Engineer: This site on a Kribbella DUF7674 domain-containing protein asks a binder to cover hydrophobic side chains while accommodating both acids and arginines around them. Our binder is a nanobody, numbered sequentially rather than by an antibody scheme.

Target: MITFAQLPSLLVEWFQSAEEPVRTLIRERPGEGAVLTFGIVSECFWWGIFEPALRVHDVDVIVRCLRVAERLLDEGDQVIQDALVVRVLDYLSDPSWQEVVRLYSGPKA

Starting nanobody: QVQLQESGGGLVQAGGSLRLSCAASGSGGIINNMGWYRQAPGKQREFVAISTSVMLYYAGSVKGRFTISRDNAKNTVYLQMNSLEPEDTAVYYCNVVAKRKEYWGQGTQVTVSA

Here is the predicted structure of the unmutated complex.
């Protein structure tokens, strides 16, 4: 099980470009505990990596983001799962992304 | 940029009801991701409910008792809280995502007495 406390460092490990955005968010929002996870998923993962990759059709990054999202939904704690549902799956339902999601998603996404 | 104003908190006996409101201003349009979180004394803030463009989603502990709704013309989200229990005592925070940023209200206190 992946815990919400582990997610910031794991995201940086999976996507080195997330290092500065994650560090900045942690510095700017001290003491938020589990709720920071929603910000990490929204600002650092979705808006920082996934949505830009979708916009420029970077297939390699898109597939990695889908696999990360699927893994977090499968192996993440309840905080992580809630954050993914409300800050990633909602945006992926946009018609602009449905074909990409259909082509590259596994059963969890 | 976005300003959030919660209201509707208060003191209520167990079994009672409250309705929270959160009005958002300064977004320049409709906000599609509006929700509620809460923080009990000595605990971490936790997710309660969210209204998005495609779904309503609830934490398991409030499902069936709480109902989220919204008025898009006013950019306002509501939380109807029924069958309140002492465990629901917390500061309730409005949260929205607009223009790739998340915004938090100042919170409104809900106290449920036994």
């Amino acid at each position: 099980m992946i815990t919400f406390a582990q997610l910031p460092s794991l995201l940086v490990e999976w996507f080195q470009s997330a290092e500065e955005p994650v560090r900045t968010l942690i510095r700017e929002r001290p003491g938020e505990g589990a709720v920071l996870t929603f910000g990490i998923v929204s600002e650092c993962f979705w808006w920082g990596i996934f949505e830009p990759a979708l916009r420029v059709h970077d297939v390699d990054v898109i597939v990695r983001c889908l696999r990360v999202a699927e893994r977090l939904l499968d192996e993440g704690d309840q905080v992580i799962q809630d954050a993914l549902v409300v800050r990633v799956l909602d945006y992926l339902s946009d018609p602009s992304w449905q074909e990409v999601v259909r082509l590259y998603s596994g059963p969890k996404a | 940029q976005v300003q959030l104003q919660e209201s509707g908190g208060g003191l209520v006996q167990a079994g009672g009801s409250l309705r929270l409101s959160c009005a958002a201003s300064g977004s320049g349009g409709i906000i599609n991701n509006m929700g509620w979180y809460r923080q009990a004394p000595g605990k971490q803030r936790e997710f309660v409910a969210i209204s998005t463009s495609v779904m309503l989603y609830y934490a398991g502990s409030v499902k069936g008792r709480f109902t989220i709704s919204r008025d898009n013309a006013k950019n306002t989200v509501y939380l109807q809280m029924n069958s309140l229990e002492p465990e629901d005592t917390a500061v309730y925070y409005c949260n929205v995502v607009a223009k790739r940023k998340e915004y938090w209200g100042q919170g409104t206190q809900v106290t449920v007495s036994a």

Analyst: Every structure and change in binding we discuss is computed, not measured.

Engineer: Does changing the binder's Ile50 to Leu, in CDR2, make a stronger binder?

Analyst: No, it's predicted to be much weaker. Ile50 rests against target Val86, while the leucine variant has no reliable pose. The two side chains are equally large, so shape probably matters.

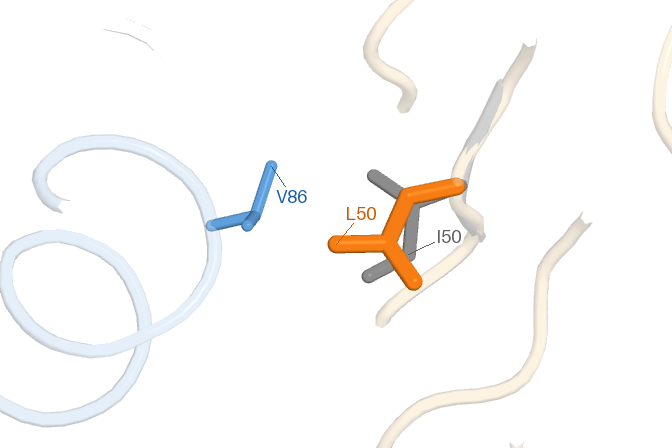
Ile50 to Leu overlaid on the parent's pose near Val86, with the old side chain gray, the new orange and target residues blue. These views use one predicted model apiece and draw its polar contacts as dashes; a bond that most other predictions lack is treated as absent in the text.

Engineer: Is Glu102 to Asn, in CDR3, an upgrade over the parent sequence?

Analyst: No, a large predicted downgrade. Glu102 forms salt bridges with target Arg29 and Arg87. Neutral asparagine cannot, which may explain why the variant's placement is uncertain.

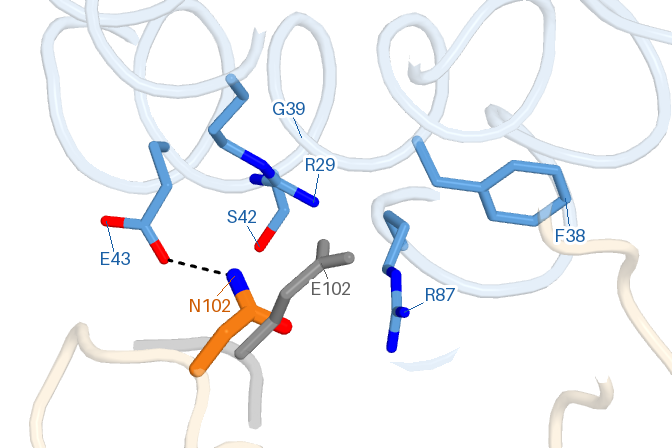
Glu102 to Asn near target Arg29, Gly39, Glu43 and Arg87.

Engineer: How would you categorise Ser53 to Lys in CDR2, with Lys99 to Ser and Arg100 to Lys in CDR3?

Analyst: Affinity-neutral in the prediction, so the parent stays. Positions 53 and 99 make little or no contact either way. Lys100 still lies against target Trp47, but lacks arginine's salt bridge to Glu51.

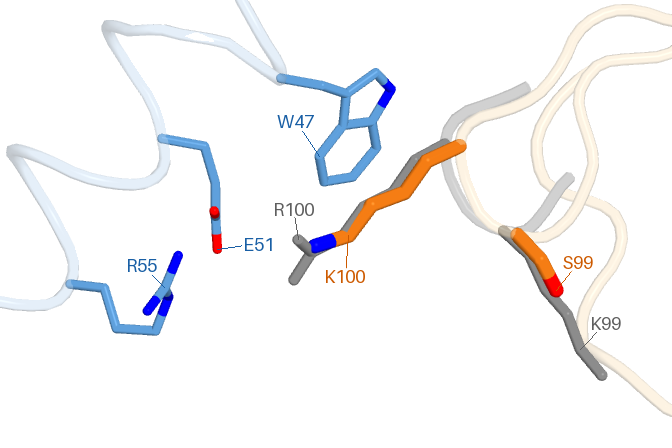
Arg100 to Lys and Lys99 to Ser, with target Trp47, Glu51 and Arg55.

Engineer: Do Ile50 to Lys, Ser53 to Asp and CDR3's Lys101 to Arg strengthen binding?

Analyst: No, modelled binding is far weaker, with no dependable pose. Ser53 and Lys101 only graze the target. Putting a charge against its hydrophobic Val86 is the likeliest problem, though that substitution isn't isolated.

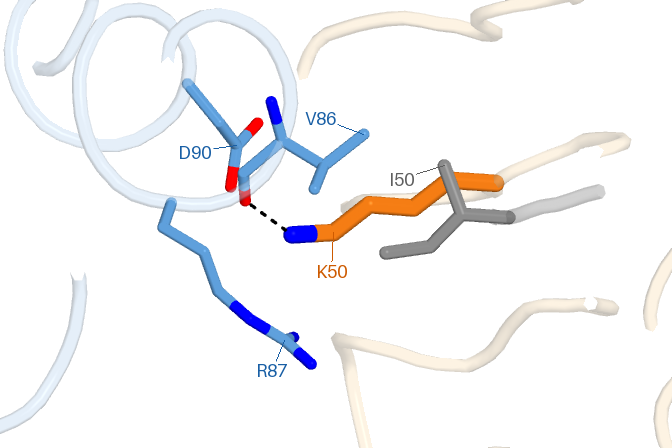
Ile50 to Lys near target Val86, Arg87 and Asp90.

Engineer: Is Asn95 to Arg, in CDR3, an upgrade?

Analyst: No, a steep predicted downgrade. Asn95 hydrogen-bonds to target Arg87. A second arginine there could bring crowding and repulsion, but the pose is too uncertain to confirm it.

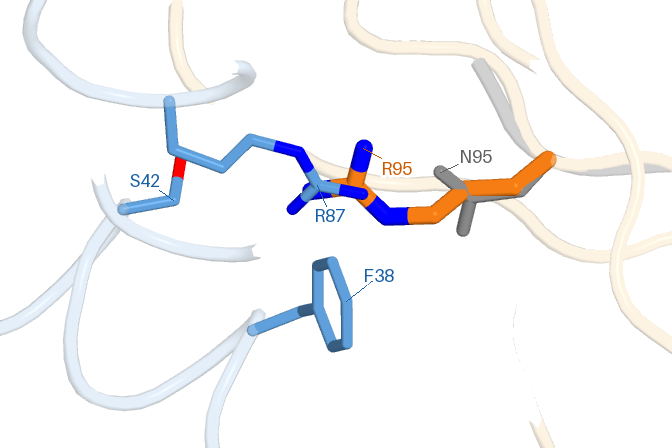
Asn95 to Arg overlaid on the parent's pose, with target Phe38, Ser42 and Arg87.

Engineer: Categorise Gly29 to His, Tyr58 to Glu and Val97 to Ala, one in each CDR.

Analyst: Affinity-reducing, as modelled, and the docking is unclear. Of the original three, only Val97 steadily touches the target, at Arg87. Shortening it may cost packing, though the other substitutions could contribute.

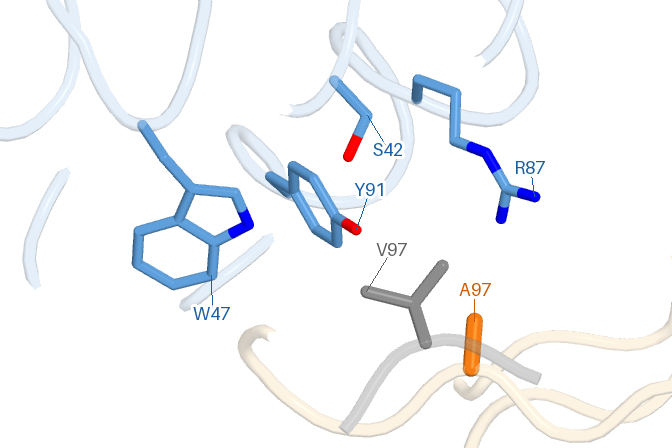
Val97 to Ala near target Trp47, Arg87 and Tyr91.

Engineer: Is a variant with Asn32 to Asp in CDR1, Val54 to Thr in CDR2 and Lys99 to Ser stronger?

Analyst: Yes, it's predicted to be stronger, and becomes the parent sequence. Val54 merely leans on target Asp90, whereas similarly sized threonine offers it a hydrogen bond. Asp32 begins to brush target Tyr91, and position 99 still has no lasting contact. The hydroxyl plausibly helps, but no substitution can take sole credit.

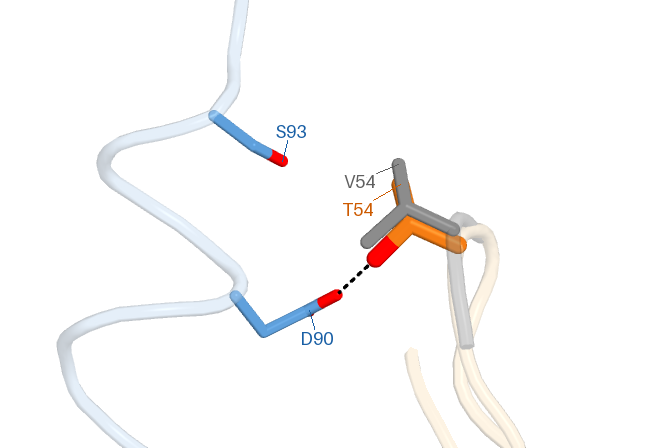
Val54 to Thr beside target Asp90 and Ser93.

Engineer: Is Glu102 to Asp an upgrade on that parent?

Analyst: Yes, a large predicted upgrade, and it carries forward. Aspartate keeps both salt bridges and adds packing against target Arg29, despite the target's Glu43 nearby. Binder Asp32 and Trp104 also gain hydrogen bonds to target Tyr91 and Glu32, respectively. The shorter acid may let the surfaces settle together better.

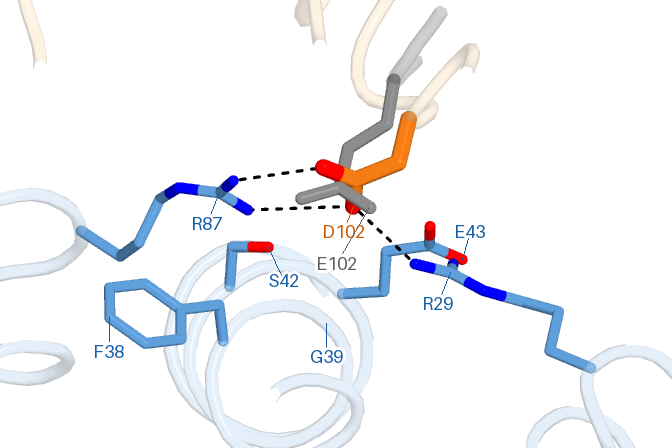
Glu102 to Asp with target Arg29, Glu43 and Arg87.

Engineer: Which category fits Ala98 to Tyr, in CDR3?

Analyst: Strongly affinity-reducing, by prediction. Neither residue holds a target contact, so local contacts don't explain it. The new hydrogen bonds from binder Asp32 and Trp104 disappear, suggesting an indirect shift.

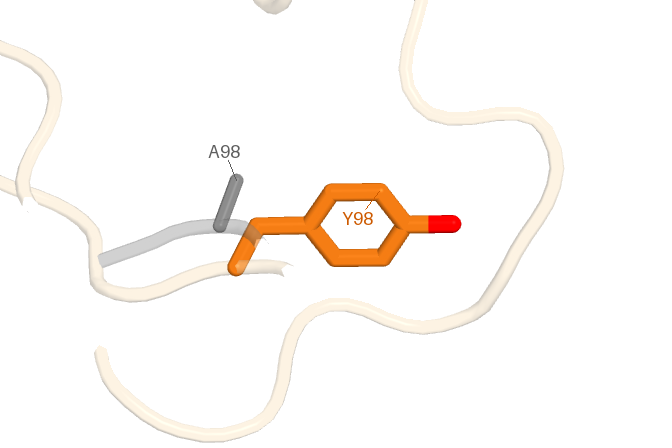
Ala98 to Tyr, with no target residue close enough to draw.

Engineer: Does Asn33 to Gln, in CDR1, give a stronger binder?

Analyst: Yes, stronger as computed, and it joins the parent sequence. In the preceding parent, Asn33 only skims the surface. Glutamine, one carbon longer, hydrogen-bonds to target Arg87 and the Val86 backbone, so reach seems to help.

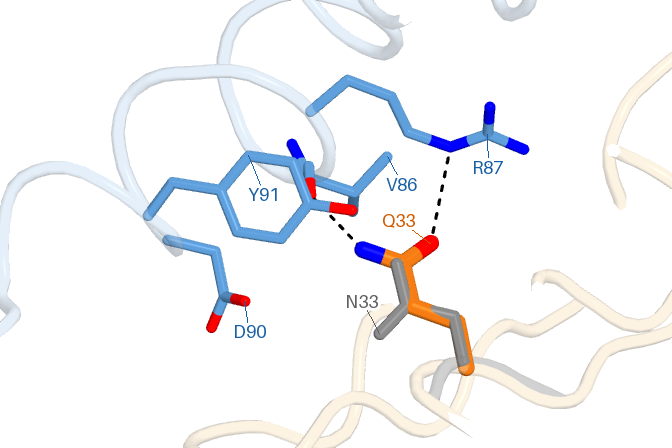
Asn33 to Gln near target Val86, Arg87, Asp90 and Tyr91.

Engineer: Is Tyr57 to Lys, in CDR2, an upgrade?

Analyst: No, a major predicted downgrade. Tyrosine covers target Asp82, Val85 and Val86 and hydrogen-bonds to Asp82. Lysine retains only the Val85 contact, apparently a poor replacement for a broad ring with a polar tip.

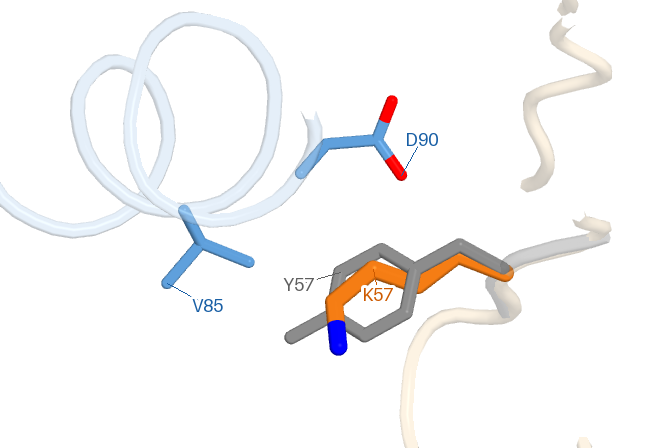
Tyr57 to Lys, with the parent overlaid on the new pose near target Val85 and Asp90.

Engineer: Categorise Asp32 to Trp, Arg100 to Gln and Asp102 to Gly together.

Analyst: Sharply affinity-reducing in the prediction, without a trustworthy pose. The original side chains engage target Tyr91, Trp47 and the Arg29 and Arg87 pair, respectively. Losing the acid at 102 probably hurts again, but the effects can't be separated.

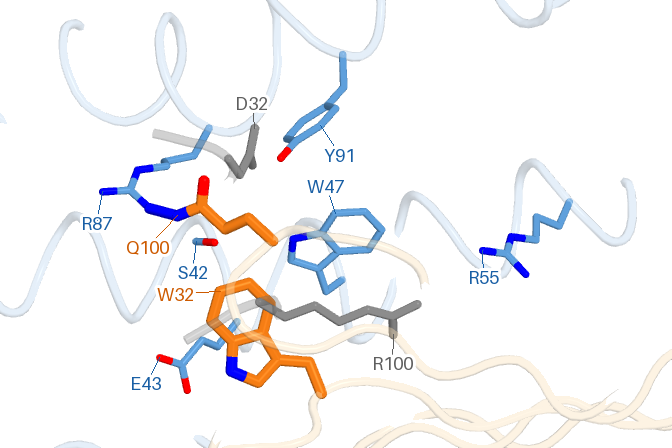
Arg100 to Gln and Asp32 to Trp, with target Trp47, Arg55 and Tyr91.

Engineer: Is Arg100 to Lys alone stronger?

Analyst: No, expected binding is much weaker. Both residues touch target Trp47 near Arg55, so those contacts don't explain it, although binder Asp32 loses its hydrogen bond to Tyr91. The earlier neutral variant included this substitution, so its cost seems to depend on the surrounding sequence.

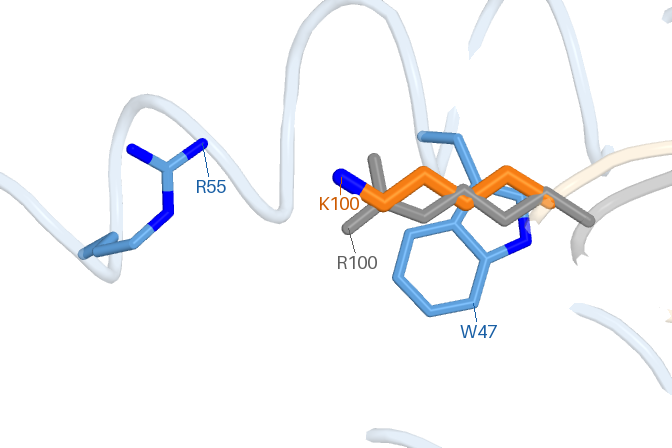
Arg100 to Lys beside target Trp47 and Arg55.

Engineer: Is Ile50 to Phe an upgrade?

Analyst: No, a large computed downgrade. Isoleucine now contacts target Phe38 and Val86, while phenylalanine meets Val86 and Arg87. The ring may be too bulky for isoleucine's place.

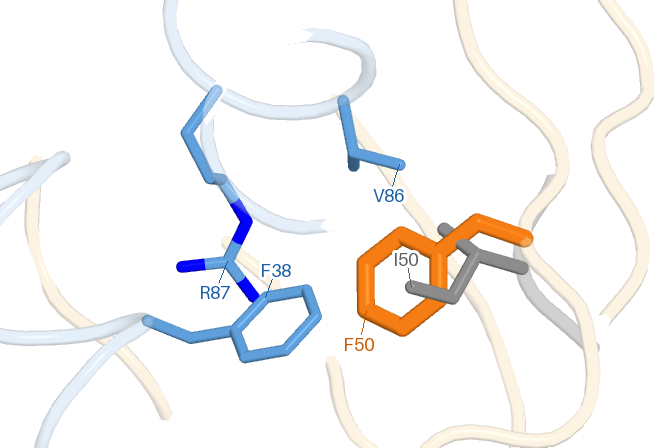
Ile50 to Phe among target Phe38, Val86 and Arg87.

Engineer: And the category for Ile50 to Val?

Analyst: Affinity-neutral as modelled, so isoleucine stays. Valine loses target Phe38 but keeps Val86. Like isoleucine, and unlike leucine, lysine or phenylalanine, it branches at the beta carbon, which may be the shape this spot suits.

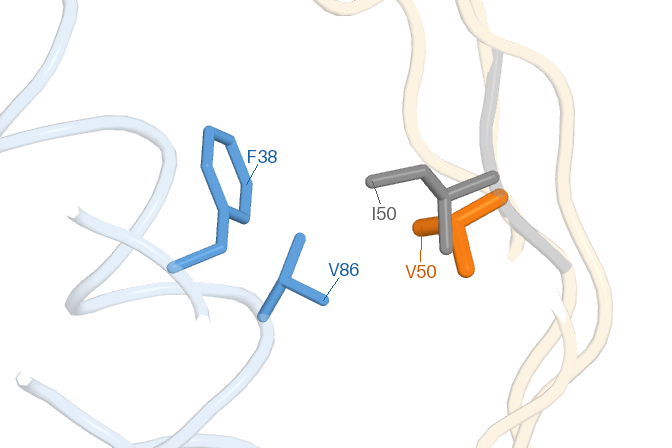
Ile50 to Val beside target Phe38 and Val86.

Engineer: Does Arg100 to Phe strengthen binding?

Analyst: No, it's predicted to weaken it greatly. Arginine lies against target Trp47. Phenylalanine would remove the like charge near target Arg55, yet yields no convincing pose, so contacts leave the cause open.

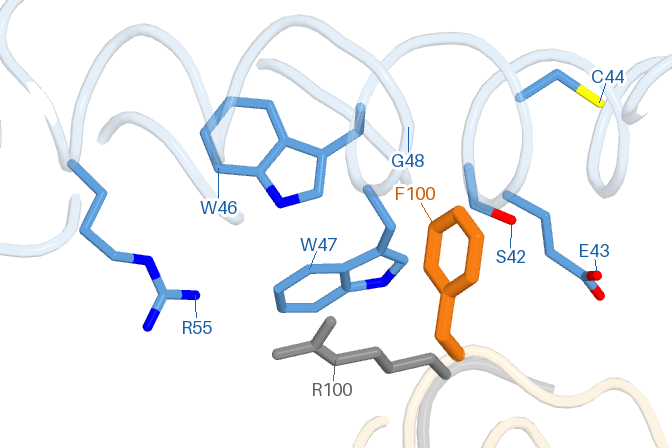
Arg100 to Phe overlaid on the parent's pose, near target Glu43, Trp47 and Arg55.

Engineer: Is Asp32 to Tyr, with Thr52 to Tyr and Met55 to Asn in CDR2, an upgrade?

Analyst: No, a severe predicted downgrade, with placement unresolved. In the parent, Asp32 hydrogen-bonds to target Tyr91, Thr52 does so to Asp90, and Met55 covers Val85 and Asp90. Added bulk and lost hydrophobic packing could both contribute.

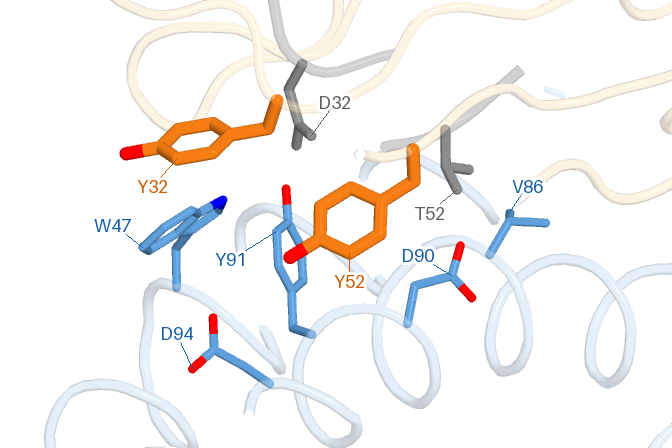
Thr52 to Tyr and Asp32 to Tyr, with target Val86, Asp90 and Tyr91.

Engineer: Which design comes out best overall?

Analyst: The one carrying Asp32, Gln33, Thr54, Ser99 and Asp102. It's predicted to bind far better than the start, with a confidently modelled interface.

Its sequence: QVQLQESGGGLVQAGGSLRLSCAASGSGGIIDQMGWYRQAPGKQREFVAISTSTMLYYAGSVKGRFTISRDNAKNTVYLQMNSLEPEDTAVYYCNVVASRKDYWGQGTQVTVSA

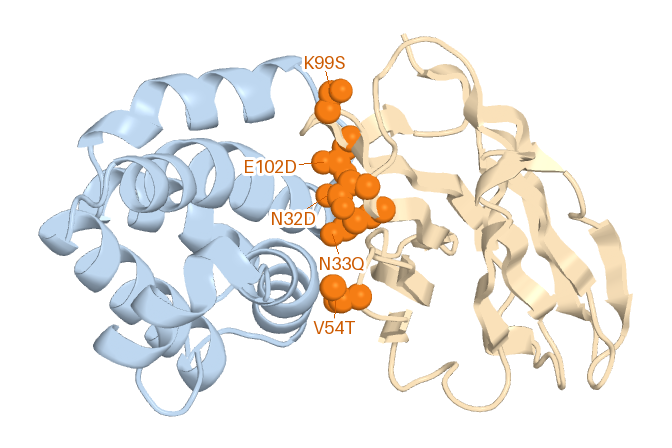
The final complex, with the target pale blue, the binder pale orange and side chains changed from the start as orange spheres.

Engineer: What does this target want from a binder?

Analyst: The predictions favor a short acid at binder position 102 for target Arg29 and Arg87, and glutamine at 33 to reach Arg87 and the Val86 backbone. The best design also offers threonines at 52 and 54 to target Asp90, and aspartate at 32 to Tyr91, though their individual contributions remain unresolved.

For packing, they favor isoleucine or valine at 50 against target Val86, tyrosine at 57 across Asp82, Val85 and Val86, and arginine at 100 against Trp47. The binder's framework residues Tyr37, Phe47 and Trp104 cover the target's Val35 and Phe38 patch. The predictions argue against removing the charge at 102, placing arginine at 95 or tyrosine at 98, and adding bulk or changing the branching at 50.